Researcher: The target is 3-dehydroquinate dehydratase from Streptomycetaceae.

Target sequence: MSQSPALRVLVLNGPNLNLLGERDPALYGTATLADVTDNVTRLAKELDVAVDFAQHNSEGDVVDALQRARHDYDAVILNPGPLSHSSLPVRDVVHVISTPVVEVHISNVVSRGGYHEKLVTAPAAAAVICGCGIYGYELALRLIVQRYAPAAAADRQA

Starting minibinder: MEVVFRTKDGVVVVIDPDPAGLVEELDDGSLDAEEVARLFAERLRARSGRVFDSIEEVFREAREAWREAQEEARRRR

The predicted pose of the binder on its target:
Amino acid sequence: MSQSPALRVLVLNGPNLNLLGERDPALYGTATLADVTDNVTRLAKELDVAVDFAQHNSEGDVVDALQRARHDYDAVILNPGPLSHSSLPVRDVVHVISTPVVEVHISNVVSRGGYHEKLVTAPAAAAVICGCGIYGYELALRLIVQRYAPAAAADRQA
Amino acid sequence: MEVVFRTKDGVVVVIDPDPAGLVEELDDGSLDAEEVARLFAERLRARSGRVFDSIEEVFREAREAWREAQEEARRRR
Repeated sequence: MSQSPALRVLVLNGPNLNLLGERDPALYGTATLADVTDNVTRLAKELDVAVDFAQHNSEGDVVDALQRARHDYDAVILNPGPLSHSSLPVRDVVHVISTPVVEVHISNVVSRGGYHEKLVTAPAAAAVICGCGIYGYELALRLIVQRYAPAAAADRQA
Repeated sequence: MEVVFRTKDGVVVVIDPDPAGLVEELDDGSLDAEEVARLFAERLRARSGRVFDSIEEVFREAREAWREAQEEARRRR
């Protein structure tokens, strides 16, 4: 047991993200959730971070996963999908749990009009990353490590 | 490429004005997406030097930057 991971991170994808790669390629590209998983897993090994992955189409399942994350994870990378524009339950759970949540959007939601202008869940997040494609998940992991890993490592040594 | 914004409570917002993600949202399809993206990045960077009160304020200002970038691109045609 030469070392344990500095952090444990959940990558949580909301409704319809299981269809990534089958949707509008001009907006989202051709990458899939499997590509996200592969890229984040590779980076996690480099950064000595444990990562788990989940995707749910139900708002309730996303909320339950965030509630459970309080106990099981040091941070969450959340792509809420369409819930980002409408879900007070997701906003509320992100607000009340002490586990930091980094919100990711593959597209640049700032430039998309209409209902995309409202990011209902974002005010509760510890950070928001938009428009970086699937690289946004890697940026989120790097941010989490940069912000939380020294404190987590110090706690383990104390 | 990425533009970073900060709020008073320490939240960080990262926005990448990459033109690949902007084409579908242009007000006028004849506008040059790369020029709009460049102008958008300039206007976002100009705003990033201050600390914002909230995430909502960051997104409101970013939307305004987007609108201004398109208007500037339209004037240059």

Modeller: All the structures and binding effects here come from computation, not measurement.

Researcher: Any binding benefit from Gly21Gln in the binder?

Modeller: No predicted benefit, and no harm. In the binder's first helix, glycine only grazes target Leu27, while glutamine reaches target Gly131. That contact makes no clear difference, so the starting design remains the incumbent.

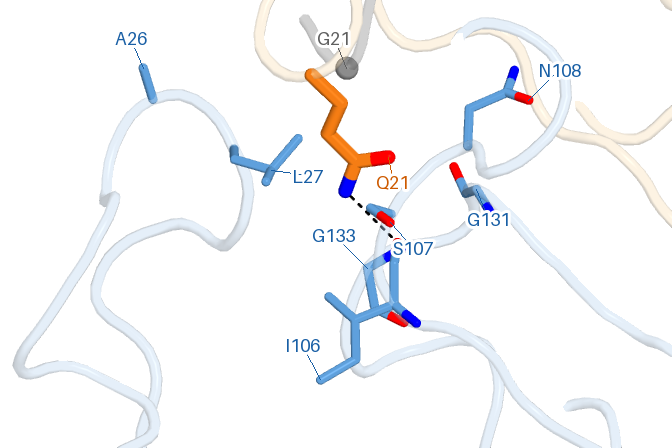
Gly21Gln near target Leu27 and Gly131, with the old side chain gray, the new one orange and target residues blue. These views use one predicted model apiece and draw its polar contacts as dashes; the text counts only contacts that most of the models share.

Researcher: Is the Val11Gly+Asp16Gly candidate a stronger binder than the incumbent, or a weaker one?

Modeller: A much stronger one, by prediction, and it becomes the incumbent. Both positions lie in the binder's second strand, which pairs with a target strand. Val11 had only glancing contacts. Position 16 gives up contacts with target Asn108 and Cys132 but keeps its backbone pairing with Cys130, and binder Val12 gains a backbone hydrogen bond to target Ala126. Glycine's flexibility may let the strands pair further, though I can't credit either substitution alone.

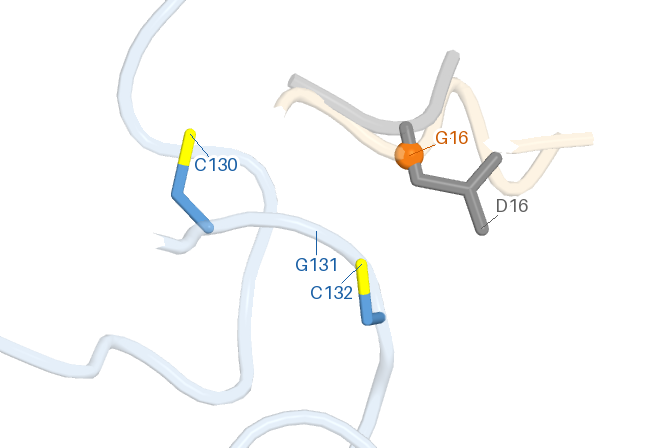
Asp16Gly beside target Cys130, Gly131 and Cys132.

Researcher: Does the Gly10Tyr+Val12Trp variant lose affinity?

Modeller: Yes, a lot of predicted affinity. Tyr10 adds contact with target Pro123, and Trp12 lies against target Leu143 and Gln146, but position 12 loses its new bond to Ala126. The bulky rings may prise that end of the strand away.

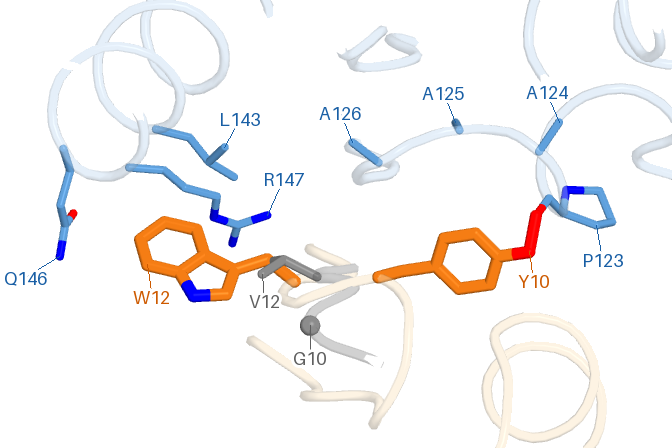
Gly10Tyr+Val12Trp with target Pro123, Ala126, Leu143 and Gln146.

Researcher: Does Glu2Arg+Ile55Ala undermine what the incumbent does well?

Modeller: Yes, severely: the prediction no longer settles on a bound arrangement. Glu2, in the first strand, rested on target Leu139, and Ile55, in the third helix, on target Ala122 and Val128. Charge reversal or lost hydrophobic bulk could be responsible.

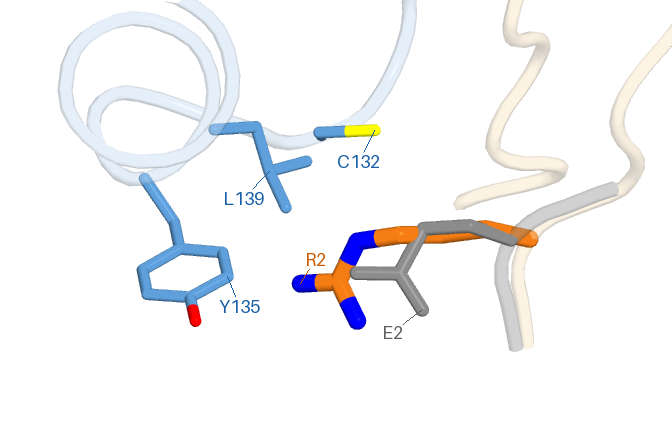
Glu2Arg near target Cys132, Tyr135 and Leu139.

Researcher: Does Lys8Arg+Gly21Gln favour binding or disfavour it?

Modeller: It favours it in the model, and both substitutions are carried forward. Gln21 again meets target Gly131, while loop position 8 makes no lasting target contact with either side chain. Gly21Gln was neutral on the starting design, so the gain could reflect Arg8, the altered strand, or a combination.

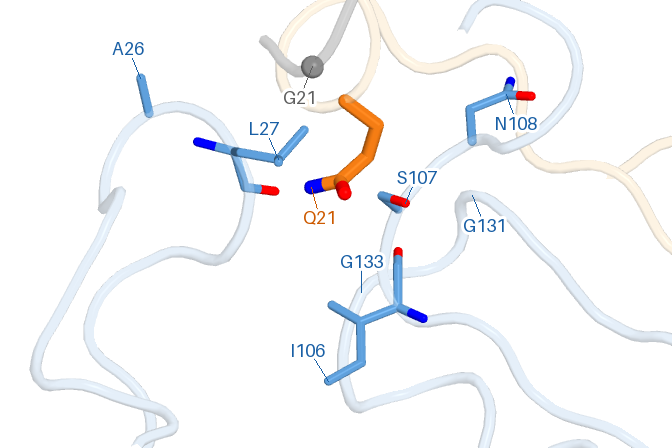
Gly21Gln near target Ile106, Asn108 and Gly131.

Researcher: Before I put Gln21Lys+Phe59Trp on the order sheet, does it hurt binding?

Modeller: Yes, predicted binding suffers. Lys21 leaves target Gly131 for Leu27, Tyr28 and Ser107. Phe59, in the third helix, covers a hydrophobic patch of target Val110, Leu119, Val128 and Cys130. Tryptophan adds Val109 and a bond to the Glu117 backbone but loses Val128. Either shift might outweigh the new contacts.

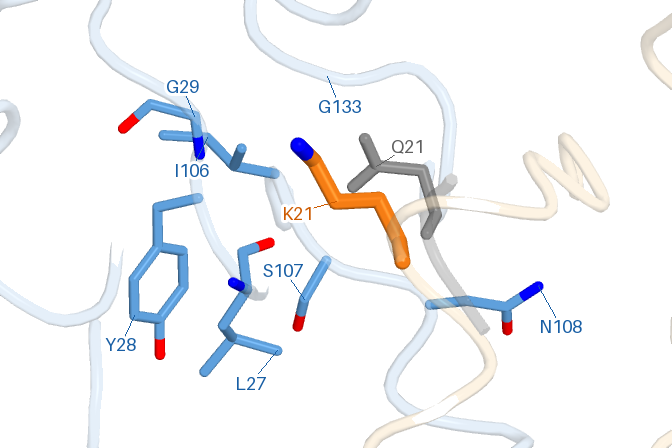
Gln21Lys with target Leu27, Tyr28 and Ser107.

Researcher: Any benefit from Leu22Phe+Ala62Phe?

Modeller: None. It's a major predicted liability, leaving no reliable docking. Leu22 in the first helix sat against target Asn108, and Ala62 in the third against target Val110. There may be too little room for a ring at one or both sites.

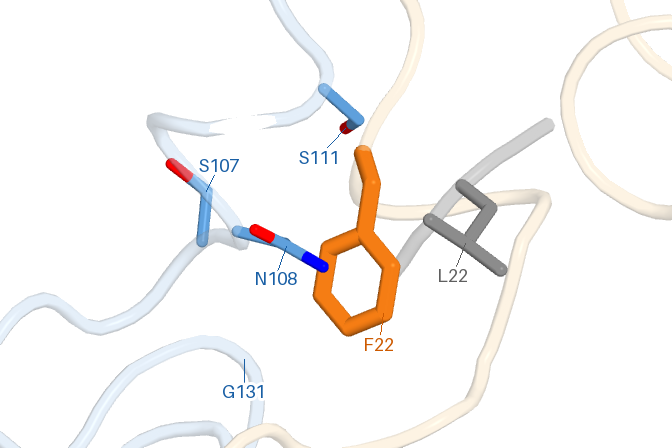
Leu22Phe near target Asn108 and Ser111.

Researcher: Which describes Glu25Thr+Glu56Gln, stronger or weaker?

Modeller: Neither; it's predicted to bind equivalently, so the incumbent stays. In the first helix, Thr25 trades a salt bridge with target Arg112 for a hydrogen bond to Ser111, still touching both. In the third, Gln56 rests on target Pro123 as glutamate did. Neither negative charge appears essential.

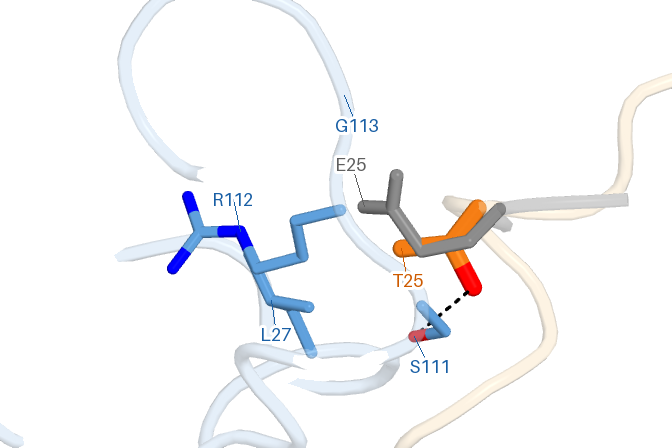
Glu25Thr beside target Ser111 and Arg112.

Researcher: Does the Ile15Met+Ala62Leu variant lose affinity?

Modeller: Yes, predicted affinity falls. Met15 keeps the strand's contacts with target Val110 and Cys130, but Leu62, despite being larger than alanine, only skims Val110. Leucine may fit badly there, or flexible methionine may pack less firmly than isoleucine.

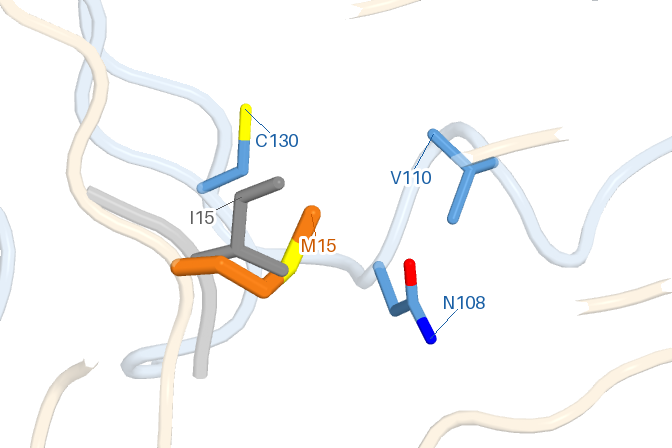
Ile15Met with target Asn108, Val110 and Cys130.

Researcher: Does Gly16Ser+Ala62Ile undermine the incumbent?

Modeller: Yes, the modelled loss is large. Ser16 keeps the backbone bonds that Gly16 now makes to target Asn108 and Cys130, and adds contact with Cys132. Binder Ile15 also gains Asn108. But Ile62 hardly reaches target Val110, and Phe40, in the binder's second helix, loses it. I suspect disturbed packing around Val110, though serine may contribute.

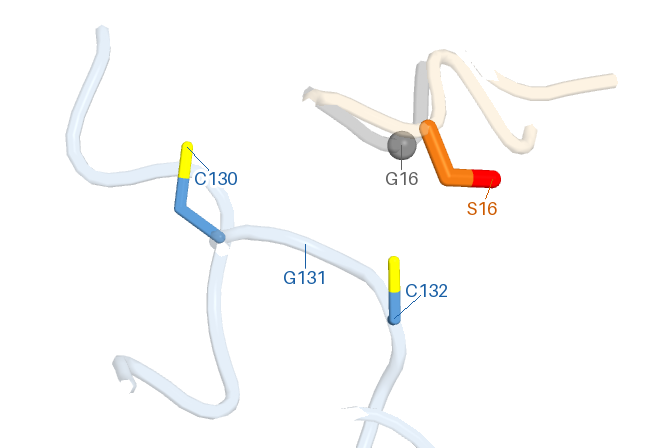
Gly16Ser beside target Cys130, Gly131 and Cys132.

Researcher: Does Ala20Glu favour binding or disfavour it?

Modeller: Neither, the prediction suggests, and it isn't kept. In the first helix, alanine brushes target Ala26, and glutamate brushes Ala26 and Leu27. The position seems too peripheral for the charge to matter.

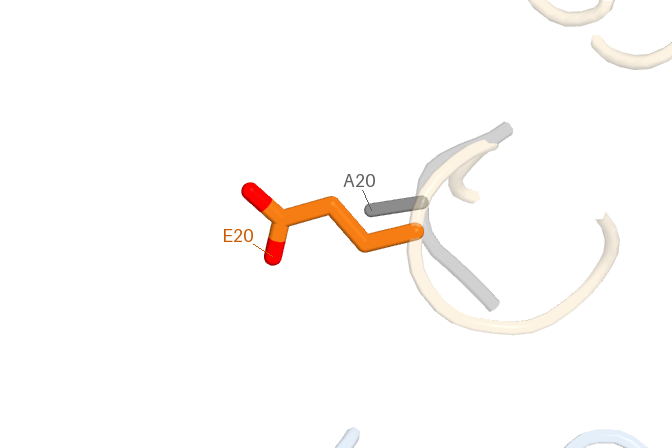
Ala20Glu, with no target residue close enough to be drawn.

Researcher: If I order Glu2Leu+Glu25Gln, does binding suffer?

Modeller: No, it's essentially neutral in the model, and the incumbent stands. Leu2 keeps target Leu139 but loses Cys132, so a hydrophobic side chain brings no evident gain. Gln25, like threonine, replaces the salt bridge to target Arg112 with a hydrogen bond to Ser111.

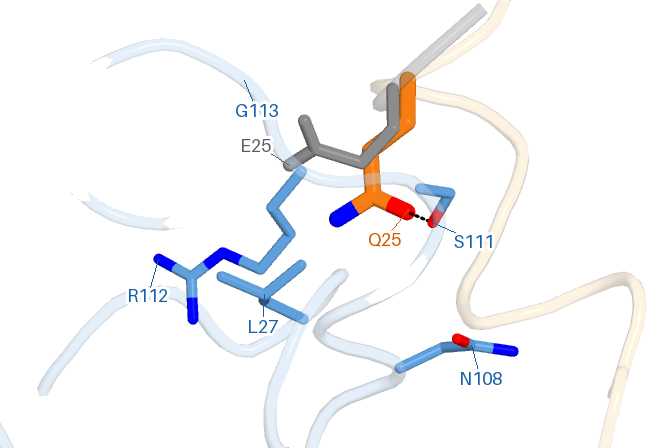
Glu25Gln beside target Ser111 and Arg112.

Researcher: Any benefit from Ala62Gly+Arg63Met?

Modeller: None; predicted binding is far weaker. Without alanine's methyl group, position 62 scarcely meets target Val110. Met63 does reach Val110, but gives up arginine's packing and hydrogen bond with target Glu117. Glycine may also loosen the helix, and I can't separate these costs.

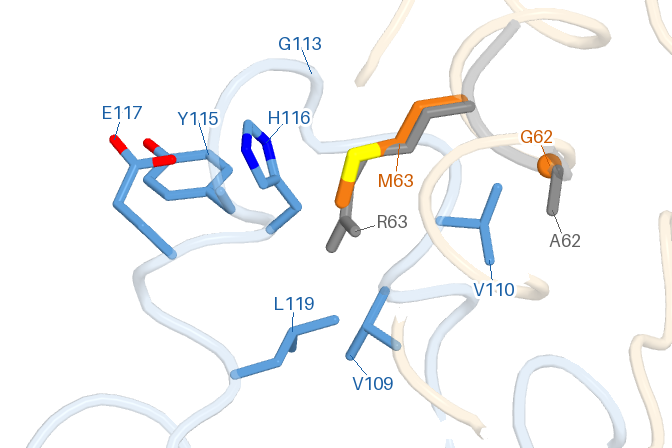
Ala62Gly+Arg63Met near target Val110 and Glu117.

Researcher: Is the Leu22Val candidate stronger or weaker?

Modeller: Neither; its predicted binding matches the incumbent's. The shorter valine loses leucine's contact with target Asn108, which therefore seems to contribute little. Leucine stays.

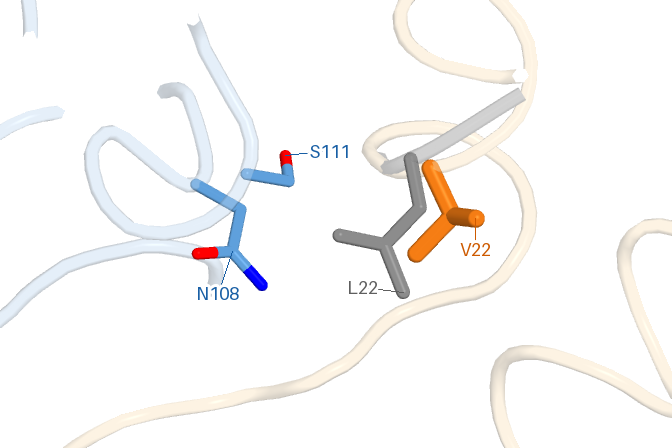
Leu22Val near target Asn108 and Ser111.

Researcher: Does the Glu56Met variant lose affinity?

Modeller: Yes, heavily by prediction, with no trustworthy placement on the target. Glu56 lay against target Pro123. Glutamine was tolerated in an earlier pair, so polarity may matter more than charge, but that contact doesn't explain so large a drop.

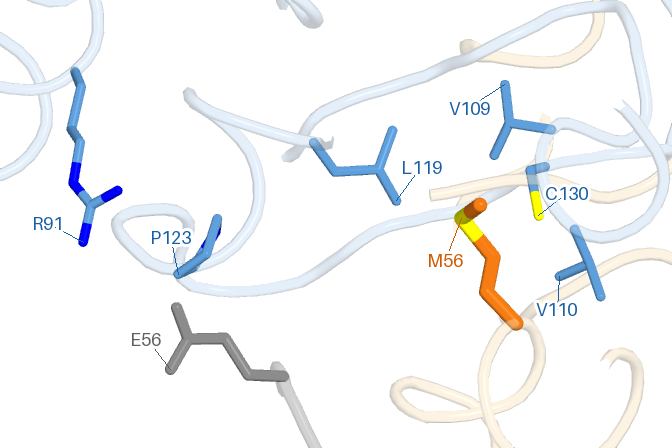
Glu56Met laid onto the earlier design's pose, near target Leu119 and Pro123.

Researcher: Does Ile55Thr undermine the incumbent?

Modeller: Yes, it weakens predicted binding. Isoleucine fits against target Ala122, Pro123 and Val128, whereas smaller, polar threonine only grazes Ala122. Binder Glu56 also loses target Pro123, and binder Val12 its bond to target Ala126. Ile55 seems to brace both helix and strand against this nonpolar surface.

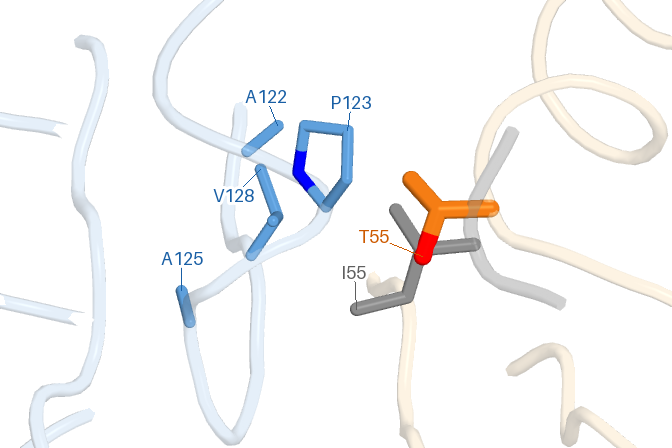
Ile55Thr with target Ala122, Pro123 and Val128.

Researcher: Does Val13Phe+Ile55Val favour binding or disfavour it?

Modeller: It strongly disfavours it in the model. On the second strand, Phe13 covers target Val128 and Cys130, where valine only brushed Val128, while Val55 retains just Ala122. Binder Phe59 shifts off Val128 and Cys130 towards target Val109 and Glu117, and binder Arg63 moves its hydrogen bond from Glu117 to Val110. The new ring may displace Phe59, compounding the thinner packing at 55.

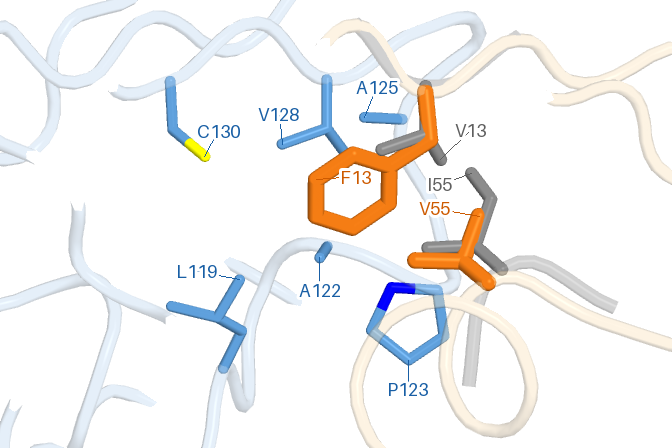
Val13Phe+Ile55Val with target Ala122, Pro123, Val128 and Cys130.

Researcher: Before Pro17Val goes on the order sheet, does it hurt binding?

Modeller: No, it's predicted to help, and this candidate becomes the incumbent. At the end of the second strand, proline lightly touches target Asn108, and valine just as lightly touches Gly131. Those contacts don't explain the gain; freeing the backbone from proline's ring might.

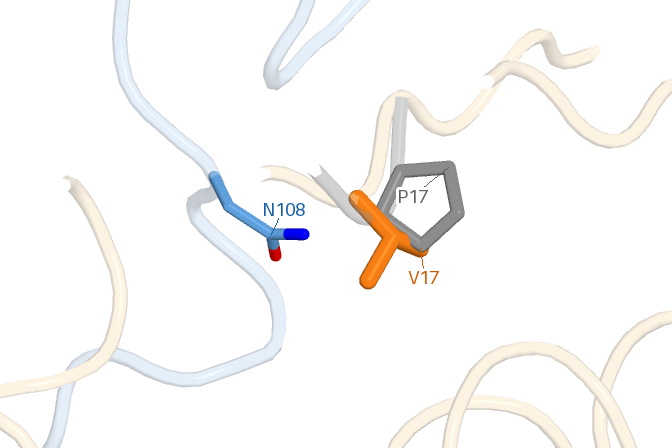
Pro17Val near target Asn108.

Researcher: Any benefit from Gly10Asp?

Modeller: No benefit or harm is predicted, so glycine stays. Both residues hydrogen-bond to target Arg147 through their own backbone, and aspartate adds no salt bridge despite the nearby positive charge.

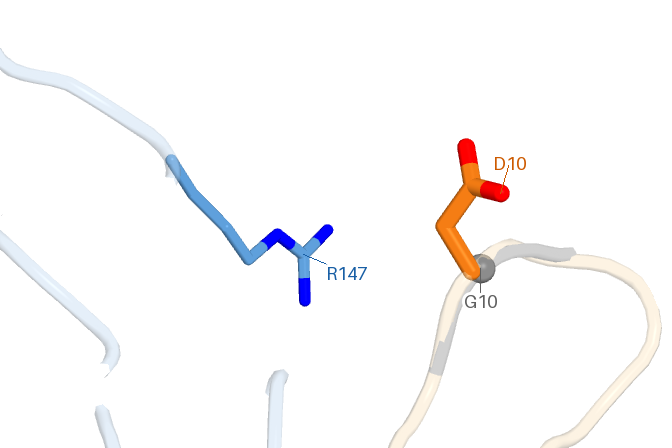
Gly10Asp beside target Arg147.

Researcher: Which design comes out best overall?

Modeller: The one carrying Lys8Arg+Val11Gly+Asp16Gly+Pro17Val+Gly21Gln. It is predicted to bind far better than the start, with a confidently modelled interface.

Final sequence: MEVVFRTRDGGVVVIGVDPAQLVEELDDGSLDAEEVARLFAERLRARSGRVFDSIEEVFREAREAWREAQEEARRRR

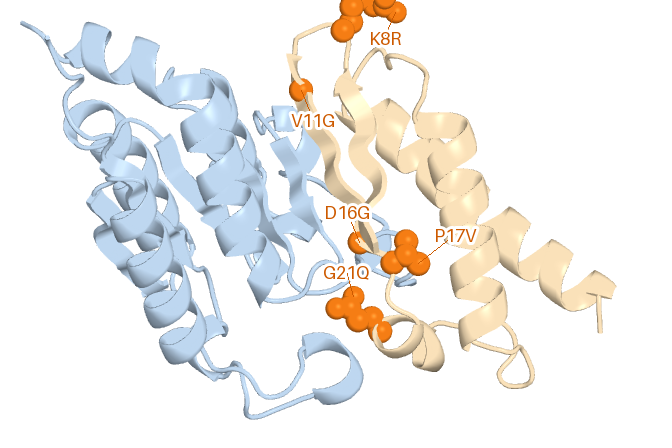
The whole final complex, with the target pale blue, the binder pale orange and side chains that differ from the start as orange spheres.

Researcher: What does this target want from a binder?

Modeller: The predictions favour a strand that pairs backbone to backbone, through binder positions 12, 14 and 16, with target Ala126, Val128 and Cys130. Glycines at 11 and 16 together suit it, as does valine over proline at 17. Candidates with aromatic rings added along this strand fare badly.

They also favour closely fitted hydrophobic side chains: binder Ile55 on target Ala122, Pro123 and Val128, Phe59 across the patch from Val110 to Cys130, and Ile15, Phe40 and Ala62 around Val110. Avoid a smaller or polar residue at 55. Alanine is safest at 62, although every alternative came with another substitution.

At the polar rim, keep binder Gln21 by the backbone of target Ile106 and Asn108, binder Arg63 by target Glu117, and glutamate or glutamine at 56 rather than methionine. Binder positions 10, 20, 22 and 25 tolerate modest changes, and the salt bridge to target Arg112 appears dispensable. Extra contacts are no guarantee of better predicted binding, especially when they disturb the strand pairing or the hydrophobic fit.